# Designing a nanobody against an NHL repeat protein

The site on this NHL repeat containing protein from Rotaria magnacalcarata mixes aromatic and aliphatic side chains with small polar ones. A binder must cover the greasy parts without leaving polar groups buried and unpartnered. All structures and binding effects here are predictions, not laboratory measurements.

Target: MDNLRYLYVSDTGKYEVRKYQLKDKNGTLVAGGNGQGNGINQLHTPTYIYVDQQQNVYVSDSSNHRVMCCTQGAKQGSVIVGGNGSGAAANQFNGSGALNFDQHGNLYVVDFLNFRVQRFSLK

Starting nanobody: QVQLAESGGGLVQPGGSLRLSCSASGGIFSGSALGWYRQAPGKQRELVASIYDIGYVLTNYADSVKGRFTISRDNVEKRVYLEMNNLKPEDTAVYYCNAFKNFELYWGQGTQVTVSS

Predicted complex (target, then binder):
């Protein structure tokens, strides 16, 4: 949820994330919405989201073992971290989970099935 | 108080089977990633299998146990299981149940599995 103007909702049953304004009962698609899958325009299990001040939407796509970033107006997302298959390597997750950024812009992602939290320095 | 308690270890011949059980109490079962690690003498503790329910049940296995071991959970009894089939001498270890919740790791006391003729 960002600064009181929008509500962002992940929908694991529809494989999408939508944002809603007051009086907008249908919302606007911001990620996924192209069926269940691992393509850059798809999501499998969008569990956790983070929205930055530029309204970029970061989605933990848990069953695809990746974090997607979807910029406002984009037709598809970008894989920010993970997406290299399930595993325990530094560039992999087994079930990506909750995510957040610290004050220096480092991304922290829970890696559930590996029982760890990973930190990523993004540009 | 959080407690994890393992049972079901023992001595078995190569090719045999065992079922490990771990009871989880004190509120640790719900919302946790749950798993099994093992530690053989002189080796570091290694992940064997893990399970988590995010609306879908996700599982993970070490390559050395894929196709032989199965992790499962019982939400009513708050237990996690490891079914071990076609056991090999290299599976001999102390097996530990673990849980991960709220950025904390919890461990059981371990149960010995010995595979020997």
């Amino acid at each position: 949820m960002d600064n009181l103007r929008y509500l962002y909702v992940s929908d694991t049953g529809k494989y999408e994330v939508r944002k809603y304004q007051l009086k907008d009962k249908n919302g606007t698609l911001v990620a996924g919405g192209n069926g269940q899958g691992n393509g850059i325009n798809q999501l499998h299990t969008p569990t956790y989201i983070y929205v930055d001040q530029q309204q970029n939407v970061y989605v933990s796509d848990s069953s695809n073992h990746r974090v997607m970033c979807c910029t406002q107006g984009a037709k598809q997302g970008s894989v920010i971290v993970g997406g290299n298959g399930s595993g325990a390597a530094a560039n992999q997750f087994n079930g990506s989970g909750a995510l957040n950024f610290d004050q220096h812009g480092n991304l922290y992602v829970v890696d559930f099935l590996n029982f760890r939290v990973q930190r990523f320095s993004l540009k | 108080q959080v407690q994890l308690a393992e049972s079901g270890g023992g001595l078995v011949q190569p090719g045999g089977s065992l079922r490990l059980s771990c009871s989880a109490s004190g509120g640790i079962f719900s919302g946790s990633a749950l798993g099994w690690y093992r530690q053989a003498p002189g080796k570091q503790r290694e992940l064997v299998a893990s399970i988590y329910d995010i609306g879908y049940v996700l599982t993970n296995y070490a390559d050395s146990v894929k196709g032989r071991f199965t992790i499962s959970r019982d939400n009513v009894e708050k237990r996690v299981y490891l079914e071990m089939n076609n056991l090999k001498p290299e599976d001999t270890a102390v097996y530990y149940c673990n849980a991960f919740k709220n950025f904390e790791l919890y461990w059981g006391q371990g149960t010995q599995v010995t595979v020997s003729s």

Residues are numbered sequentially along each chain, not by an antibody scheme. Initially, the binder's framework and all three CDRs converge on target F115, while CDR2 also reaches target T45 and T47. Each design mutates the incumbent, the best sequence so far, and is compared with it.

## 1. L34→W/S50→G/I51→M/L58→I

Predicted affinity decreases, and no reliable pose emerges. In the incumbent's CDR2, S50 hydrogen-bonds to the target's L113 backbone and L58 rests on target S63; binder L34 and I51 only graze the target. Glycine lacks serine's hydroxyl, a possible cause among several simultaneous changes.

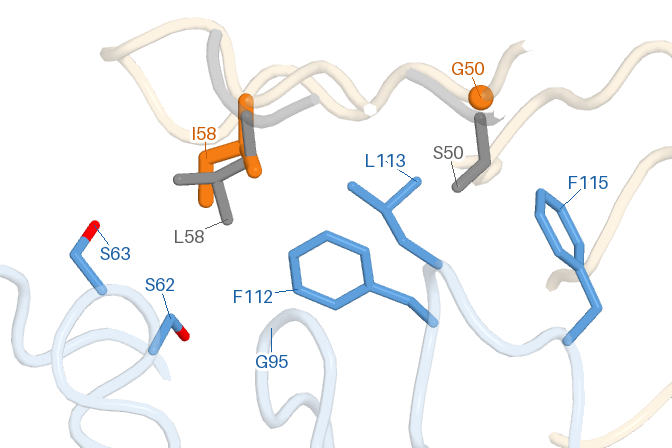
Binder L58→I and S50→G near target S63, L113 and F115, with old side chains gray, new ones orange and target residues blue. Only one of the repeated predictions is pictured each time, with dashes for its possible hydrogen bonds; only those that persist from model to model count as bonds in the text.

## 2. S50→M/L58→N

The predicted loss is large, with binding geometry uncertain. Methionine puts a longer, nonpolar chain where binder S50 meets target L113 and F115, and asparagine makes binder position 58 polar. Either could be responsible.

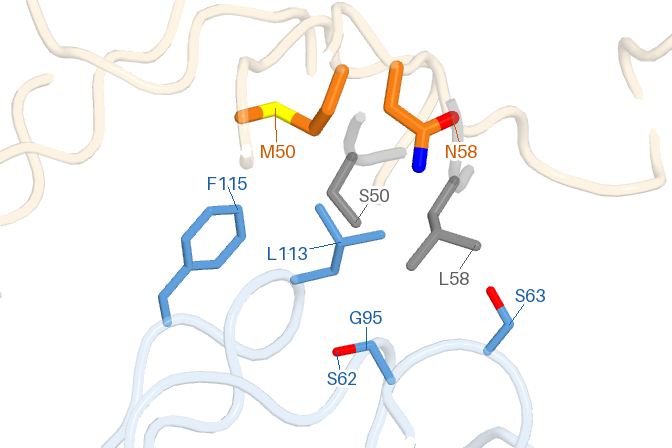
Binder S50→M and L58→N near target S63, L113 and F115.

## 3. L105→F

This design is far inferior by the score and cannot be placed confidently. Binder L105, in CDR3, lies against target F115. The larger, rigid ring may not fit among its present neighbours.

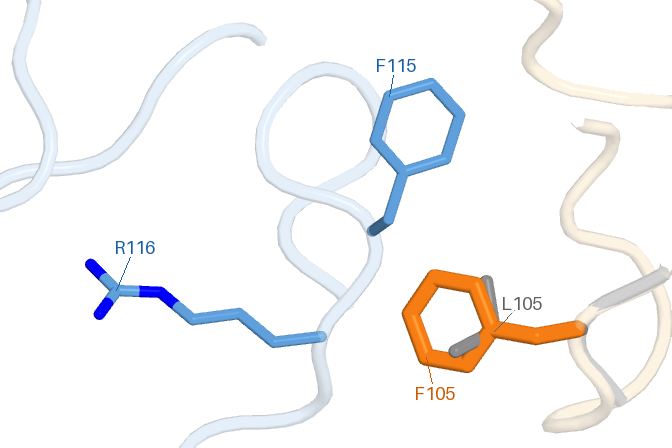
Binder L105→F, overlaid on the earlier pose, beside target F115 and R116.

## 4. G35→N/I54→T/T59→I/L105→V

Predicted affinity decreases sharply, leaving no dependable pose. Binder I54 covers target T45 and T47, and binder L105 covers target F115; both replacements offer less hydrocarbon. Binder G35 and T59, previously marginal contacts, change too, so the cause is unresolved.

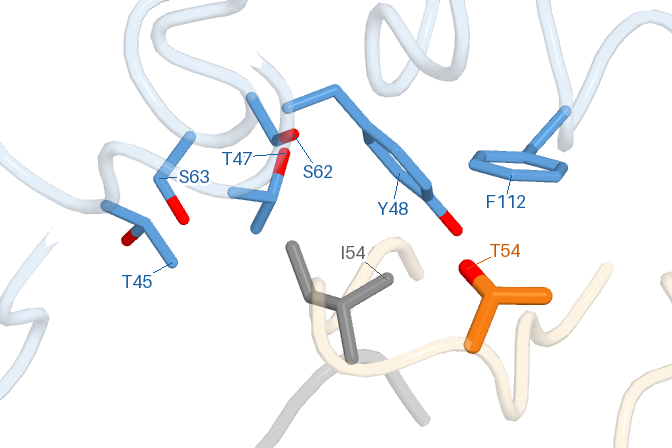
Binder I54→T, overlaid on the earlier pose, near target T45 and T47.

## 5. F100→L/L105→F

The pair brings a predicted gain and becomes the incumbent. Both CDR3 positions previously leaned on target F115. Binder L100 now also reaches target V110 and F112, while binder F105 adds target R116 and V117. Elsewhere, binder Y56 moves from target T45 to H44.

Since L105→F alone fares badly, its effect depends on position 100. Plausibly, removing one ring makes room for the other.

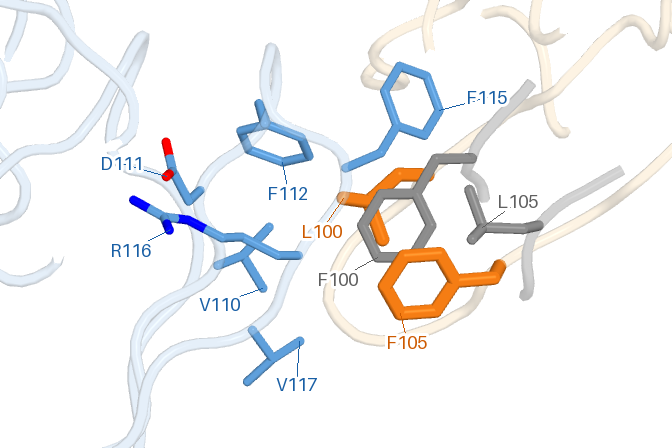
Binder F100→L and L105→F against target V110, F112 and F115 to V117.

## 6. G31→I/S50→I

A large predicted loss follows, without a trustworthy pose. Isoleucine adds branched bulk at binder G31, which skims target Y48 and F112. It also removes the binder S50 hydroxyl beside target L113, though neither effect is isolated.

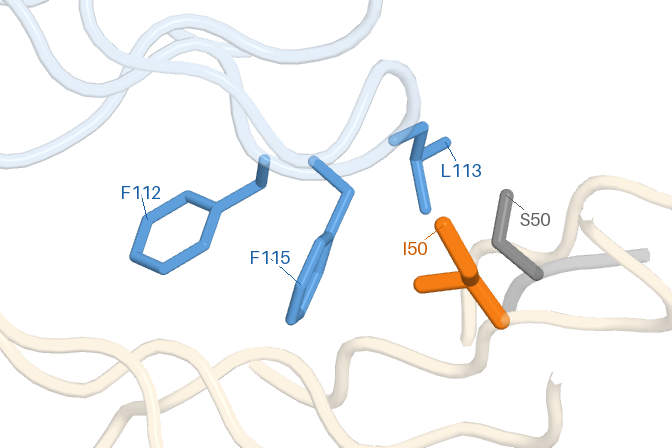
Binder S50→I beside target F112, L113 and F115.

## 7. F105→Y

Predicted affinity decreases. Binder Y105 hydrogen-bonds to the backbone of target F115 and V117 but stops packing against R116 and V117, and binder L100 loses target F112. The new bonds apparently fail to repay the lost packing and the cost of stripping water from a hydroxyl.

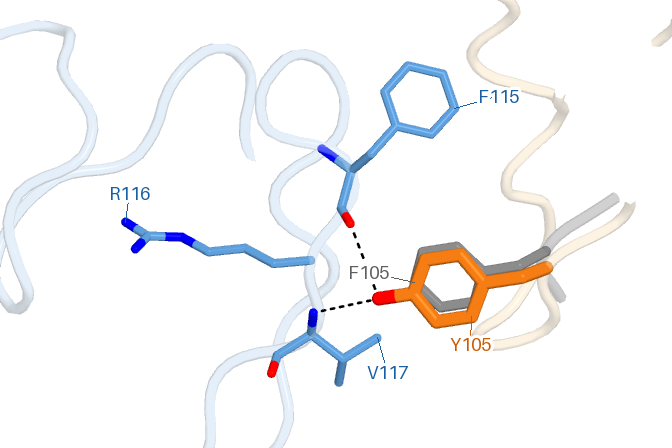
Binder F105→Y beside target F115, R116 and V117.

## 8. Y52→L/I54→V/L100→Y/F105→L

The result is far inferior by the score. The smaller CDR2 residues keep their partners, but binder Y100 and L105 retain only target F115, giving up V110, F112, R116 and V117. This return to an aromatic 100 and aliphatic 105 may explain the loss, although CDR2 could contribute.

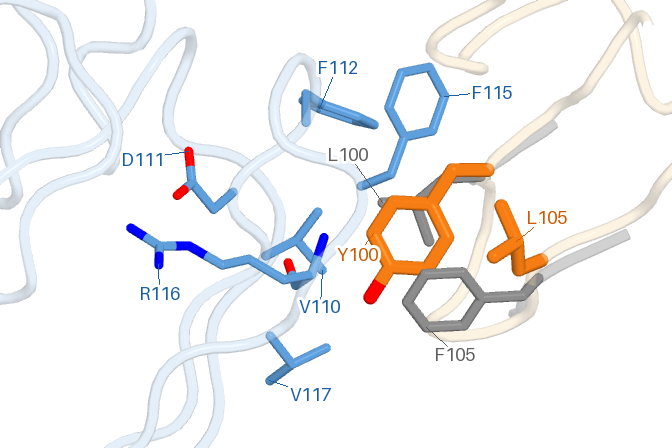
Binder L100→Y and F105→L near target V110, F112 and F115 to V117.

## 9. A99→L/L100→S

Predicted affinity decreases steeply, and the pose becomes uncertain. Serine is probably too small and polar to replace binder L100 against target V110, F112 and F115. Enlarging binder A99, which only brushes target F115, may also disturb CDR3.

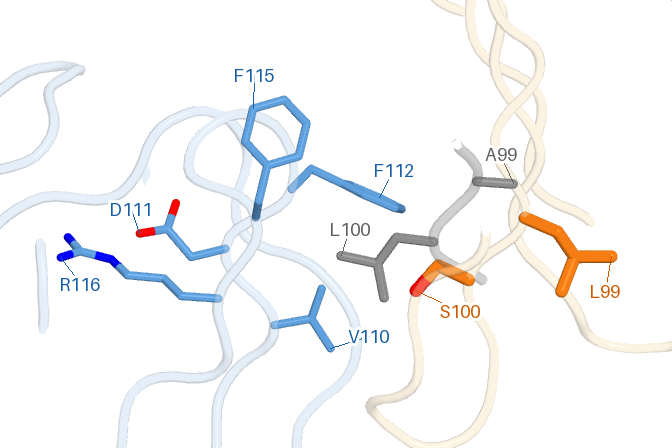
Binder L100→S and A99→L near target V110, F112 and F115.

## 10. I54→K

This mutation gives a predicted loss. Binder I54 sits on target T45 and T47, whereas lysine leaves both and merely grazes target Y48. The threonines, each bearing a methyl group, seem to prefer a compact hydrophobic partner to a flexible, charged one.

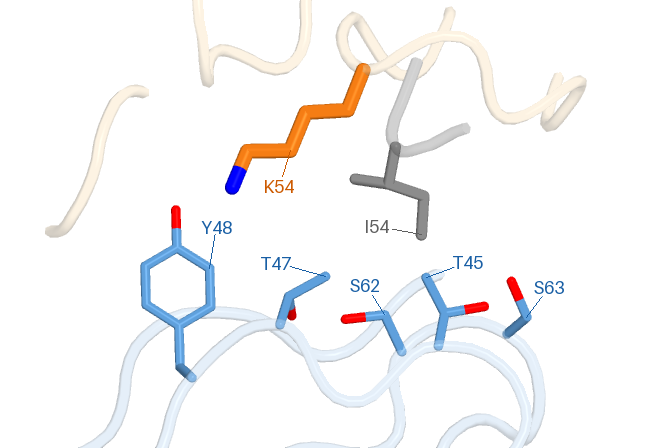
Binder I54→K near target T45, T47 and Y48.

## 11. I51→H/F105→D

The design is far inferior by the score, with no convincing pose. Aspartate replaces the binder ring lying on target F115, R116 and V117 with a short, charged group, probably a poor exchange despite the nearby arginine. Histidine at binder 51, scarcely an interface position, may add to the damage.

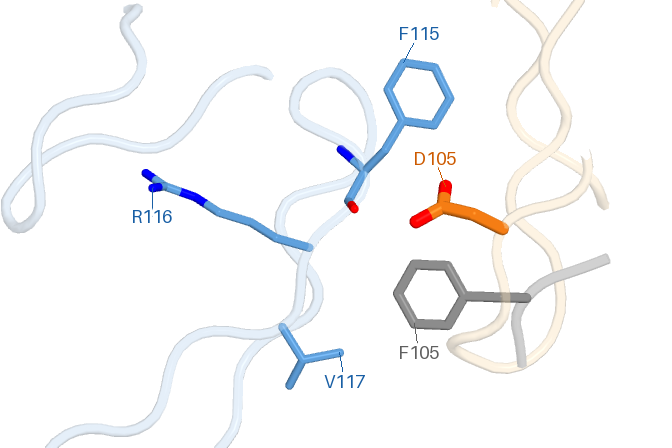
Binder F105→D beside target F115, R116 and V117.

## 12. Y52→N/L58→F/N98→T/F103→G

There is a heavy predicted loss and no reliable placement. Binder F103 spans target A98, L99, N100, Y108, V110 and V117, and binder Y52 covers target F112 and L113. Removing both rings is a likely cause, but the binder's contacts from L58 to target L113 and N98 to target F115 are also at stake.

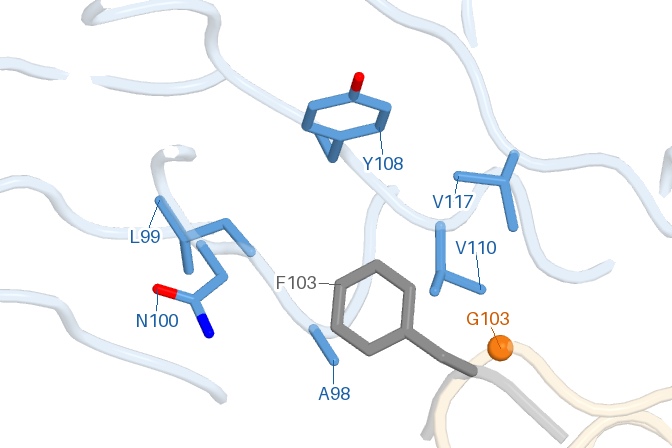
Binder F103→G, overlaid on the earlier pose, near target A98 to N100, Y108, V110 and V117.

## 13. Y52→W

Predicted affinity increases, making this the incumbent. Tryptophan keeps tyrosine's contacts with target F112 and L113 and extends to target Y48, S62, G95 and S96. Binder N102 also gains a hydrogen bond to target Y48. The small serine and glycine residues probably leave space that the broader indole ring fills.

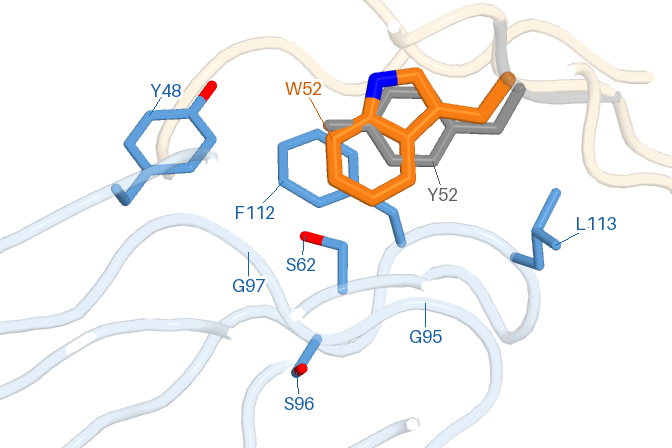
Binder Y52→W among target Y48, S62, G95, S96, F112 and L113.

## 14. G35→L/I54→V/N102→R/F103→S

The predicted loss is large, and the pose is unresolved. Serine cannot cover the broad patch beneath binder F103, and arginine replaces the binder asparagine bonded to target Y48. Added bulk at binder 35 and a shorter side chain at 54 further confound the result.

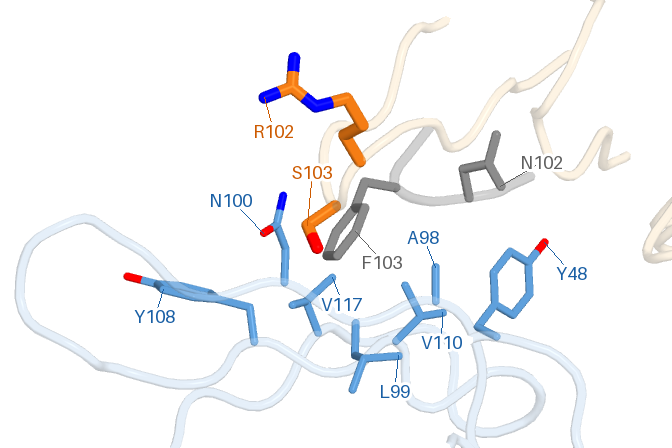
Binder F103→S and N102→R near target Y48, A98 to N100, Y108 and V110.

## 15. G35→D

Predicted affinity decreases greatly, with no credible pose. Binder G35, in CDR1, makes only faint contact with target F115. Asparagine and leucine here also appear in losing designs, suggesting little room for a side chain; burying aspartate's charge could add a penalty.

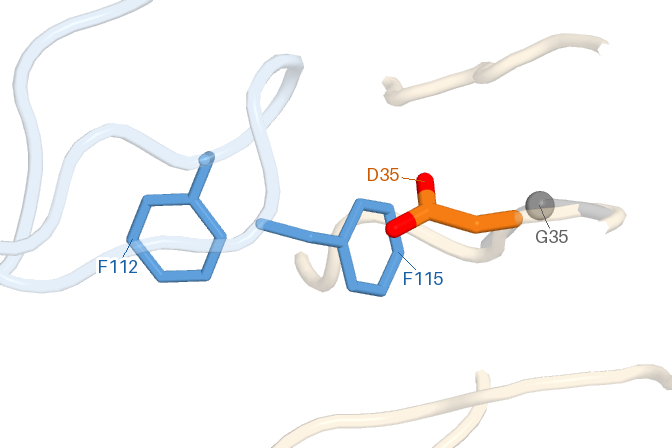
Binder G35→D, overlaid on the earlier pose, near target F112 and F115.

## 16. A33→Y/I51→Q/Y56→T/T59→V

This combination is far inferior by the score and lacks a settled pose. Tyrosine may crowd target F112 and F115 where binder A33 fits. Threonine may be too short to replace binder Y56, which hydrogen-bonds to target Q36 and rests on H44. Binder 51 and 59 have little direct contact to lose.

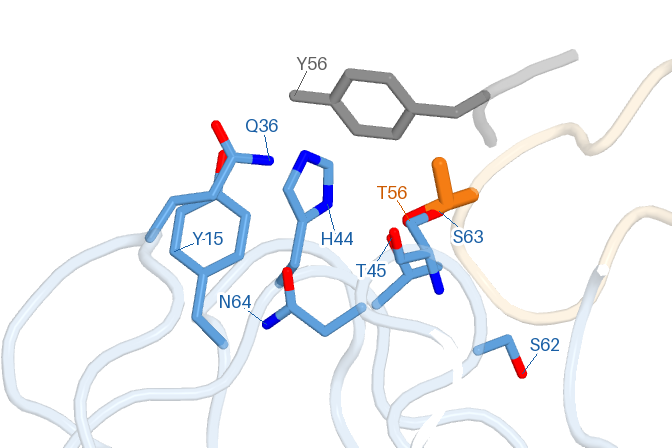
Binder Y56→T, overlaid on the earlier pose, near target Q36 and H44.

## 17. L34→F/Y56→R/L100→V/E104→D

The design is superior by the score and becomes the incumbent. Binder R56 still packs against target H44 and hydrogen-bonds to it, replacing tyrosine's bond to target Q36. Binder V100 keeps target F112 and F115 but loses V110. Binder F34 remains marginal, and D104 has no persistent contact.

Binder N102 now bonds to target Y48 through its backbone, while binder W52 loses that tyrosine. These trades do not clearly explain the gain, and no single mutation can be credited.

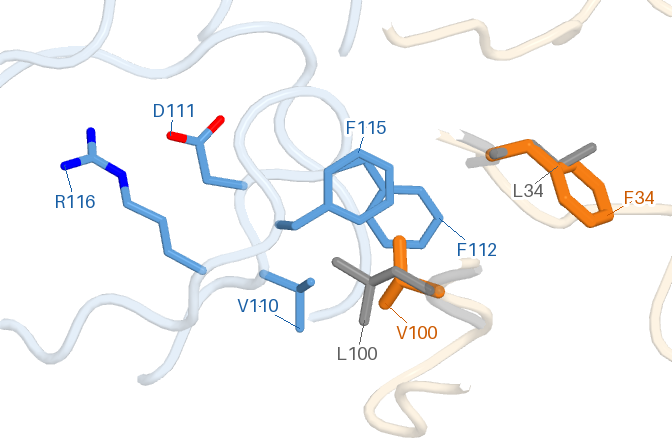
Binder L100→V and L34→F near target V110, F112 and F115.

## 18. R56→S/F103→L

Predicted affinity decreases. Binder S56 loses target H44 and only skims S63. Binder L103 keeps target A98 but gives up L99, N100, Y108 and V110. Both replacements seem too small, and restored contacts to target Y48 from binder W52 and N102 do not compensate.

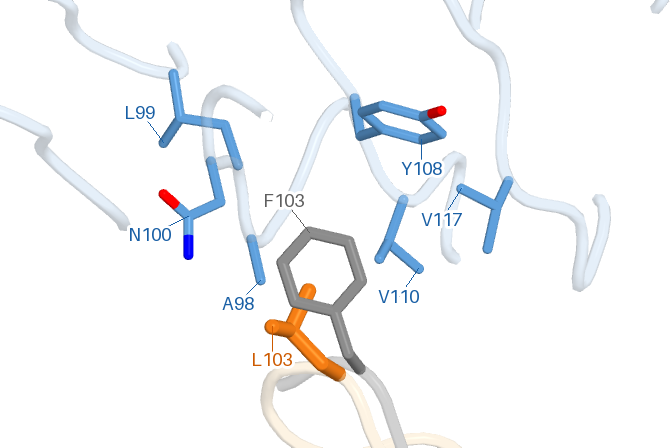
Binder F103→L near target A98 to N100, Y108 and V110.

## The resulting nanobody

Design 17 is the best overall, far superior to the start by the score, with a confidently predicted interface. It carries L34→F/Y52→W/Y56→R/F100→V/E104→D/L105→F.

Final sequence: QVQLAESGGGLVQPGGSLRLSCSASGGIFSGSAFGWYRQAPGKQRELVASIWDIGRVLTNYADSVKGRFTISRDNVEKRVYLEMNNLKPEDTAVYYCNAVKNFDFYWGQGTQVTVSS

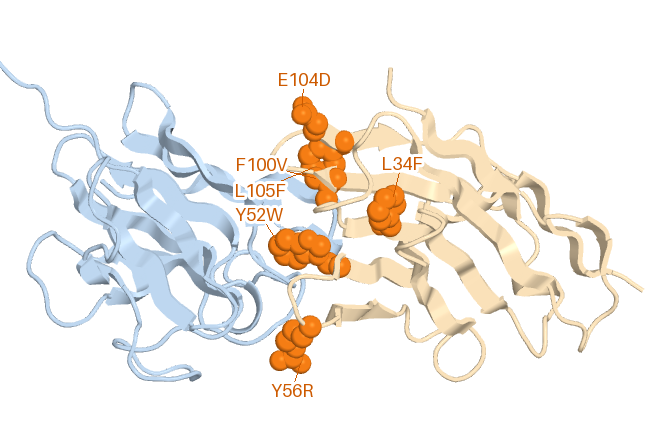
The final complex, with the target pale blue, the binder pale orange and side chains differing from the start as orange spheres.

## What the target wants

The predictions favor hydrophobic cover around target F112, L113 and F115, supported by binder A33, Y37, L47, L58 and N98. In CDR3 they favor phenylalanine at 105 paired with leucine or valine at 100, plus phenylalanine at 103 over target Y108 and V110.

In the binder's CDR2, they favor tryptophan at 52 and isoleucine at 54. Arginine at 56 reaches target H44, and serine at 50 bonds to the target's L113 backbone, though neither is tested alone.

They disfavor side chains at binder 35, lysine at 54, polar groups at 105, and rings at both 100 and 105 together. Shrinking binder F103 also looks costly, although it is only tried alongside other mutations.